Design review: a minibinder against a Cytophagales VRR-NUC domain-containing protein

Target sequence: MKATLLLENKWNELKRQQRPTIPSHAIPRTKFSDCTANGLGKCLKTFSIVEQFQCERISTEGRVIDSRKTVQDCLGHRKVIGSIKRIPTSGMKGSADYSLTINGRSIKVEIKIGKDRQSQAQKEYQRQVEAAGGIYLIISSFQQFYDWYQQQKGVLA

Starting binder, 88 residues: QNIDEDLEEYSGDVLVVILDENGESVPFAYPPGINTVTRILYKIVDDPEDYKDGEDYTIHIYSKSDKPLEIKMRKIGDEFFFEYDLDN

Co-folded model of the target and the binder:
């Protein structure tokens, strides 16, 4: 079975099992694709929930500007209108796309789709991670990560 | 004005479903225990590349209540615009 389909089946089952008070017919099926960097990232984040390991996108600060306001309509009913904006900050030069912790091990995951190649900054980041005892992975499909992950479960550390 | 005080913490299990303009489900990975509107919206905004600029999305938040909360959302760049009712 293709890893993306296996993830899809596990995630949609998990949604239903964790929400037993919500009718199953009201829960739409989520589909996954790894054809883009964004889609592959969604696969990885979703898999971390299914498998219960720590996964964090390596990004700018998680600060936001929250400009939502509560207002009343002409009937006195309260509504919220407004926006939330992510505050952009500079990331580390050459950092991976995701940072994982699985069974106490530090794993950095770089997503490369198509002809995308590591920059010199990314190669230096990899050296730093590996020198510190961490694992650096480059993946171009969810199948690649899934196969690696299954091998780790079969290896006695 | 405190939006979290205006919205009760959802009791029990919470399911978040995000639908695009065509009614198709957008993947949204969130950890167990997220149960306030603000925490859900902050998680959505954290991944702005998951959403197309200028498209309308509908967020449904299900709990033990029979009535889901429906939130309208539109993204322009890094800014997400929301509209929803508190008294329904």

In the starting model, the binder's fourth strand pairs with target strand residues R78 to I84. Its helix lies against target V64, D66, R68 and I84, and acidic loop residues meet target K42, K45 and R57. Its first strand and nearby loops cover a patch running from target K15 to F32. All structures and outcomes here are computed, and none was measured in the laboratory.

Mutations are always in the binder. Each variant is built on and compared with the reference, the best design so far.

Variant 1. E5S/S25V/P31E/Y62W leaves computed binding about level. The larger ring at strand position 62 still rests on target I22, and V25 meets target P28 as the serine did. Loop position 5 has no steady contact, and position 31 only grazes target I49. The starting design remains the reference.

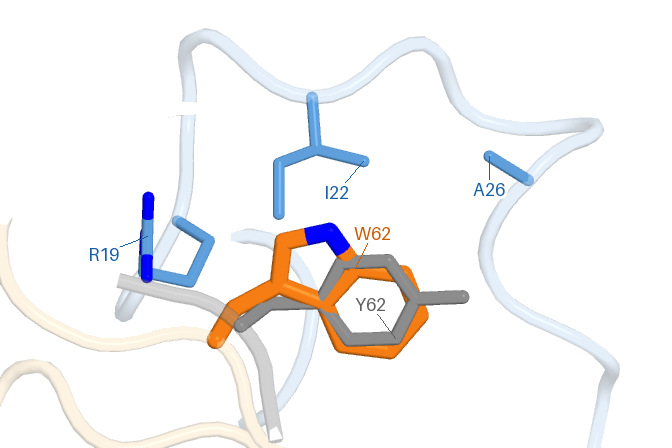
Y62W beside target R19, I22 and A26, with the old side chain gray, the new one orange and target residues blue. Throughout, dashed lines are the polar contacts of just the one model drawn; only those that persist from model to model count as bonds in the text.

Variant 2. A29P is computed to be favorable. In this loop, alanine packs against target helix residues K45 and T46, and proline keeps both while adding K42. Its ring probably offers more nonpolar surface to the lysine stems and may also stiffen the loop. The mutation is carried forward.

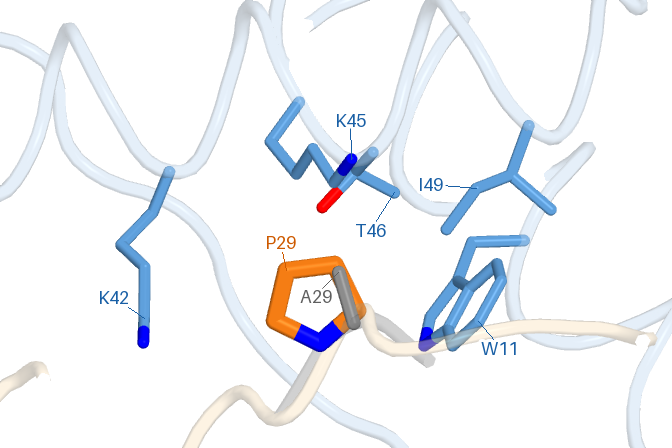
A29P with target W11, K42, K45, T46 and I49.

Variant 3. P29L/D85E/L86E scores below the reference. L29 reaches target W11 but gives up K42. E86, just past the pairing strand, gains a salt bridge to target R78 and a hydrogen bond to T70, while position 85 stays peripheral. However, binder D6 loses its own bridge to R78, and binder I3 leaves target R68 and V80. The new charge pair may merely replace an old one.

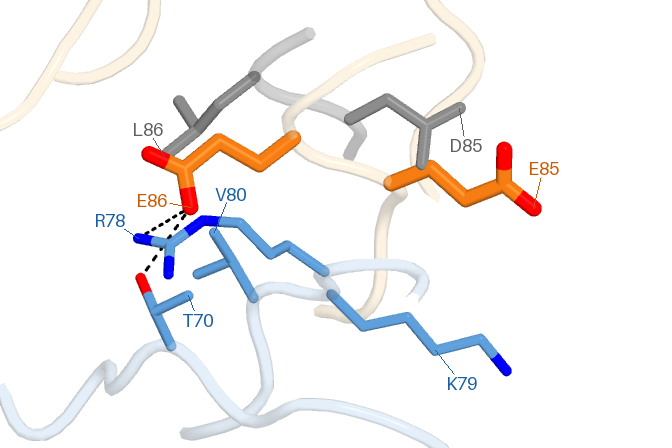
L86E and D85E with target T70, R78, K79 and V80.

Variant 4. With E8K/S25A/K43E/S65D, computed binding goes up. A25 keeps the loop packed against target P28 and T30, though without the serine's hydrogen bond to T30. The other three positions have no steady target contact before or after, but binder D66, next to the new D65, gains a salt bridge to target R19. The benefit may be indirect and cannot be assigned to one mutation. All four enter the reference.

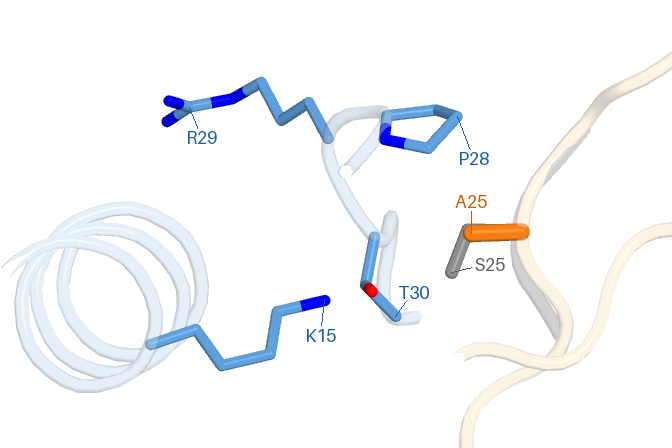
S25A with target K15, P28, R29 and T30.

Variant 5. Y62F makes no appreciable difference to the prediction. Either ring packs on target I22, suggesting that the hydroxyl contributes little. The reference keeps tyrosine.

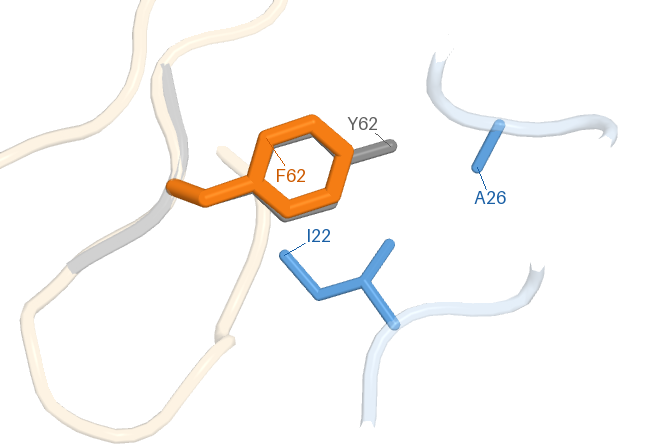
Y62F with target I22 and A26.

Variant 6. T38Y/D46W/E49L/Y84L is computed to be unfavorable. Helix residue T38 and strand residue Y84 both lose their hydrogen bonds to target R68, although L84 preserves the backbone pairing with V80. W46 spreads over target E61, G62, V64, R86 and P88 at the cost of a salt bridge to R86, and L49 leaves target N38. The added nonpolar surface apparently fails to repay the lost polar contacts.

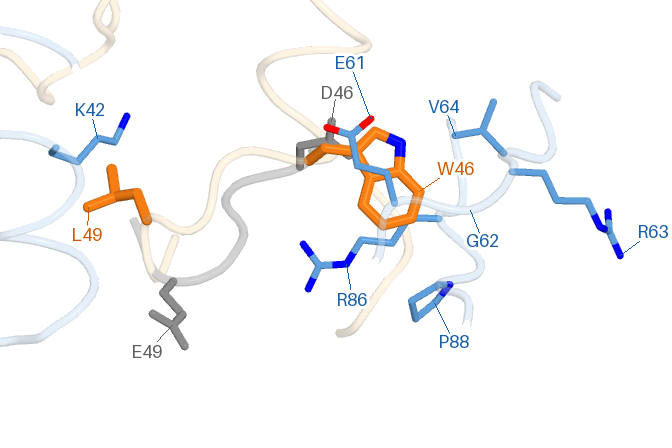
D46W and E49L with target K42, E61, G62, R63, V64, R86 and P88.

Variant 7. D13F/E79M/D87Q scores far below the reference. The model cannot place this binder with confidence, so only the old contacts offer clues. D13 hydrogen-bonded to target Q18 and, through the backbone, R19. E79 bonded to target S83, and D87 formed a salt bridge with R78. Removing three acids that face a basic surface is a plausible cause.

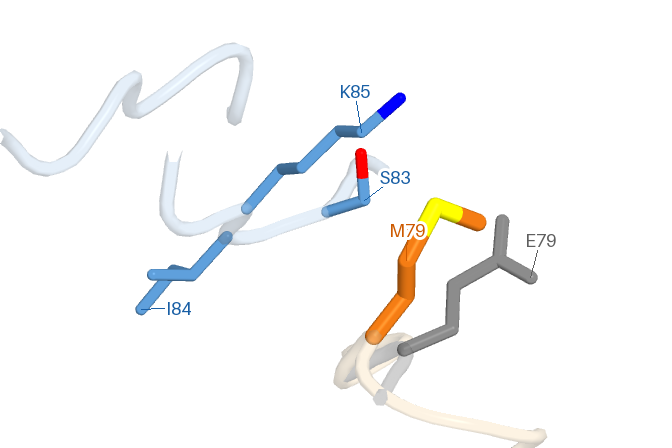
E79M with target S83, I84 and K85.

Variant 8. For D6W/D13E/D47W/L86K, computed binding goes down sharply. Again, no reliable pose emerges. The tryptophans remove the acids that bridged to target R78 (from D6) and to K42 and R57 (from D47). K86 puts a positive charge where leucine packed against target R78, which may add repulsion. The effect of the milder D13E cannot be separated out.

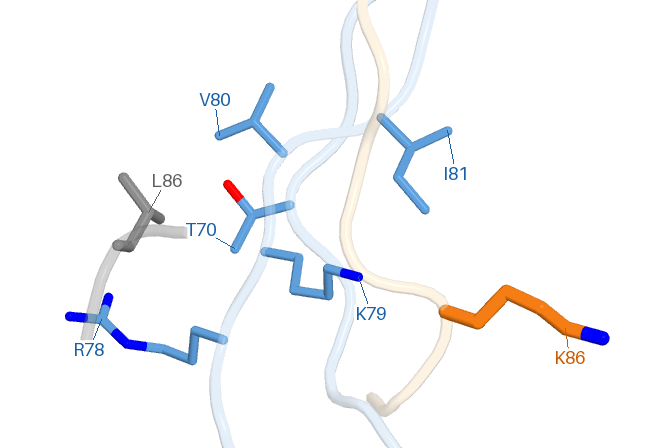
L86K, with the variant laid onto the earlier design's pose, near target T70, R78, K79, V80 and I81.

Variant 9. A25V/P29A/E43D/D66G makes the modelled interaction much weaker. V25 loses target T30, A29 loses target K42, and position 43 still has no steady contact. Glycine at binder strand position 66 removes a salt bridge to target R19, a hydrogen bond to T21 and most of the packing on I22. That loss and the reversal of A29P are the likeliest causes.

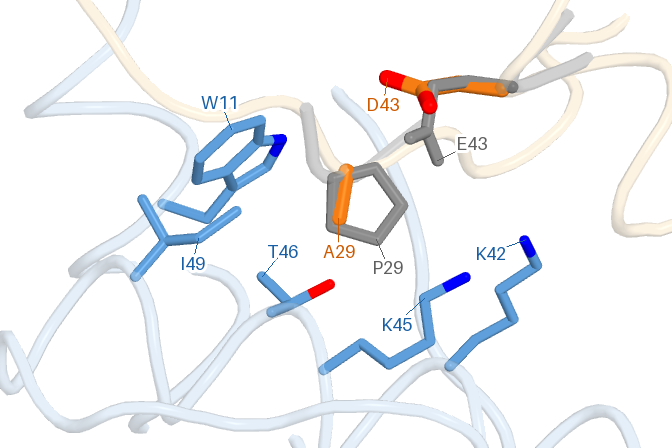
P29A and E43D with target W11, K42, K45, T46 and I49.

Variant 10. V17M scores about the same as the reference. The longer side chain on the first strand keeps target I27 and adds P28, while binder D13 loses its hydrogen bond to target Q18. The two changes may offset each other, and valine stays.

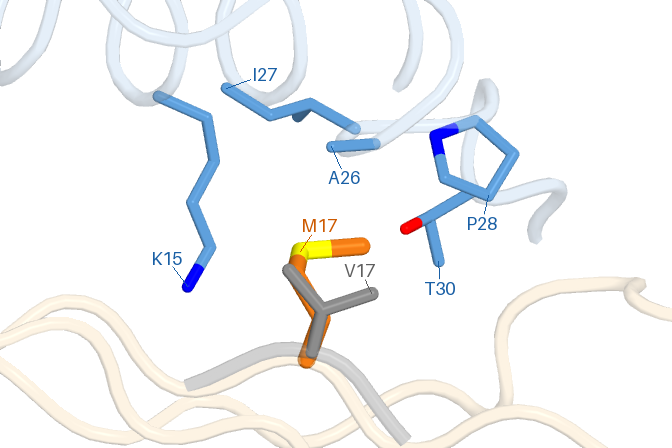
V17M with target K15, A26, I27, P28 and T30.

Variant 11. L15Q/V26Y/P27K is computed to be strongly unfavorable. L15, on the first strand, packed against target K15, Q18, R19 and I27, while loop residue P27 rested on target T30 and V26 brushed it. None of the replacements holds a steady contact, and binder D13 and V14 also lose their hydrogen bonds. Polar side chains at 15 and 27 probably suit these packing sites poorly.

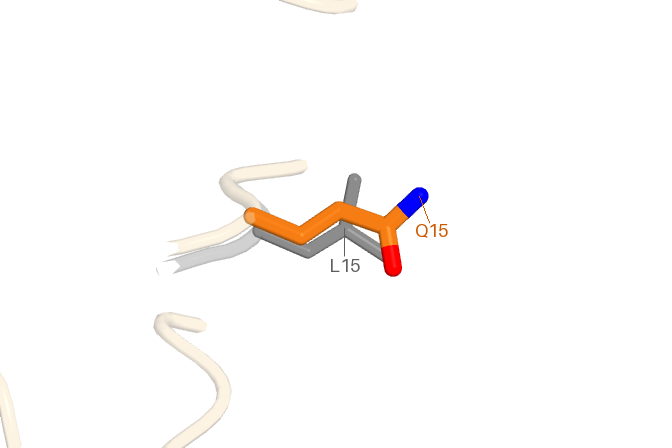
L15Q, with the old binder laid onto the new pose and no target residue close enough to draw.

Variant 12. With L15Y/T38K/D47E, the modelled interaction gets much weaker. Y15 trades target Q18 for I22 and keeps its other packing. K38 loses the threonine's hydrogen bond to target R68 and brings a like charge near it. E47 keeps the bridge to target R57 but shifts the other from K42 to K45. Repulsion at R68 is one plausible cause, though the tyrosine hydroxyl or the longer acid could also contribute.

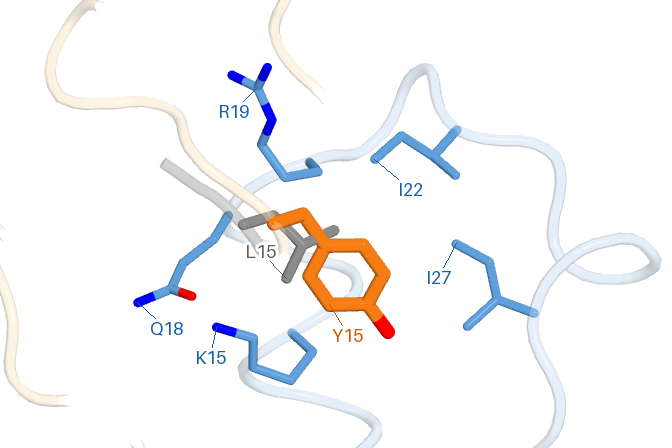
L15Y with target K15, Q18, R19, I22 and I27.

Variant 13. V14K/D78N/D85F sends computed binding steeply down. K14 loses a backbone hydrogen bond to target Q18. N78 exchanges packing on target K85 for backbone pairing with R86, and F85 gains packing on target H77 and K79. The contacts do not explain so large a drop, though all three mutations make the binder more positive against a basic target.

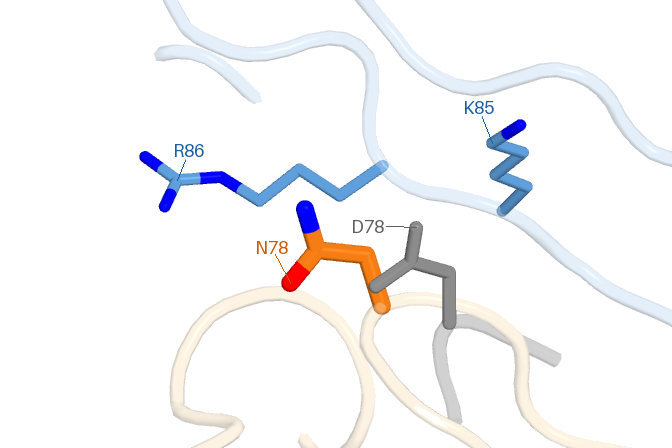
D78N with target K85 and R86.

Variant 14. L15F/V45A/D46Q scores above the reference. F15 keeps all the leucine's partners and adds target I22, suggesting that a nonpolar ring fills this patch well. In the helix, A45 largely withdraws from target I84 and R86, and Q46 exchanges the R86 salt bridge for a hydrogen bond to the backbone of target G62. Binder D78 gains backbone pairing with R86, extending the shared sheet. No mutation is isolated, and all three are carried forward.

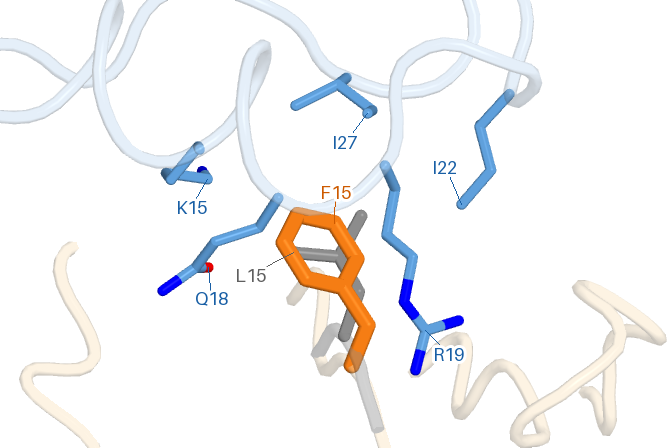
L15F with target K15, Q18, R19, I22 and I27.

Variant 15. Y30F is computed to be neutral. This loop position only skims target I49 with either ring, so the hydroxyl seems to matter little. The reference is unchanged.

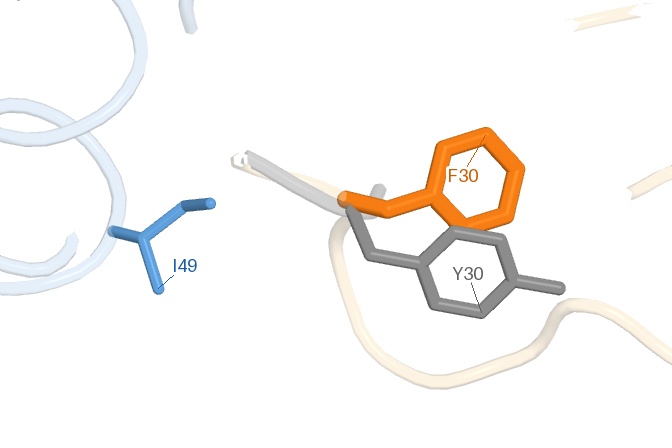
Y30F with target I49.

Variant 16. Q46L/Y62K/F82L lands far below the reference in computed binding. L46 packs on target V64 and R86 but loses the bond to G62, and binder D78 loses its pairing with R86. K62 still meets target I22, but replaces a ring with a positive charge near target R19. L82 keeps the strand pairing with target G82 and the packing on I84, and adds R68. The lost hydrogen bonds and added charge may share the blame.

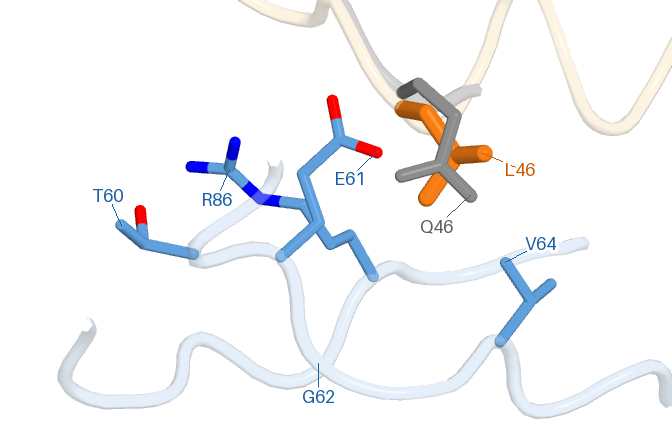
Q46L with target T60, E61, G62, V64 and R86.

The best design overall is variant 14, carrying E8K/L15F/S25A/A29P/K43E/V45A/D46Q/S65D. Its predicted binding is far stronger than that of the start, and its interface is modelled with confidence.

Final sequence: QNIDEDLKEYSGDVFVVILDENGEAVPFPYPPGINTVTRILYEIAQDPEDYKDGEDYTIHIYSKDDKPLEIKMRKIGDEFFFEYDLDN

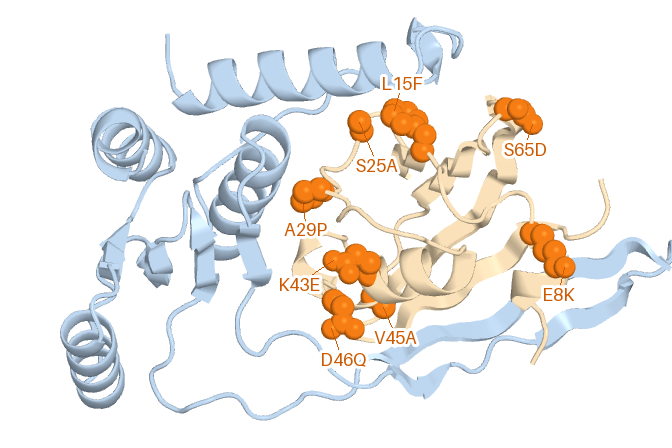
The final complex, with the target pale blue, the binder pale orange and side chains that differ from the start as orange spheres.

The predictions favor a binder that pairs its backbone along target R78 to R86, here through binder positions 78, 80, 82, 84 and 86. Nonpolar packing surrounds this sheet, with binder I3 and L86 on target V80, and L41, Y42 and F82 on target I84. On the other patch, the best design uses F15 against target I22, I27 and the stems of K15 and R19, with compact A25 and P27 by target T30. Binder position 62 accepts tyrosine, phenylalanine or tryptophan. Proline at 29, against target K42, K45 and T46, is the only gain shown by a single mutation.

The favored polar contacts are binder acids facing the target's basic residues: D6 and D87 at R78, D13 and D66 at R19, and D47 and D50 at K42, with D47 also reaching R57. Neutral hydrogen bonds link binder T38 and Y84 to target R68, and Q46 to target G62. The predictions argue against stripping out these acids, adding lysine near the target's arginines, or trading hydrogen bonds for nonpolar bulk at 38 and 46. Those cautions come from mutations tested in groups, so each is less certain for any one position.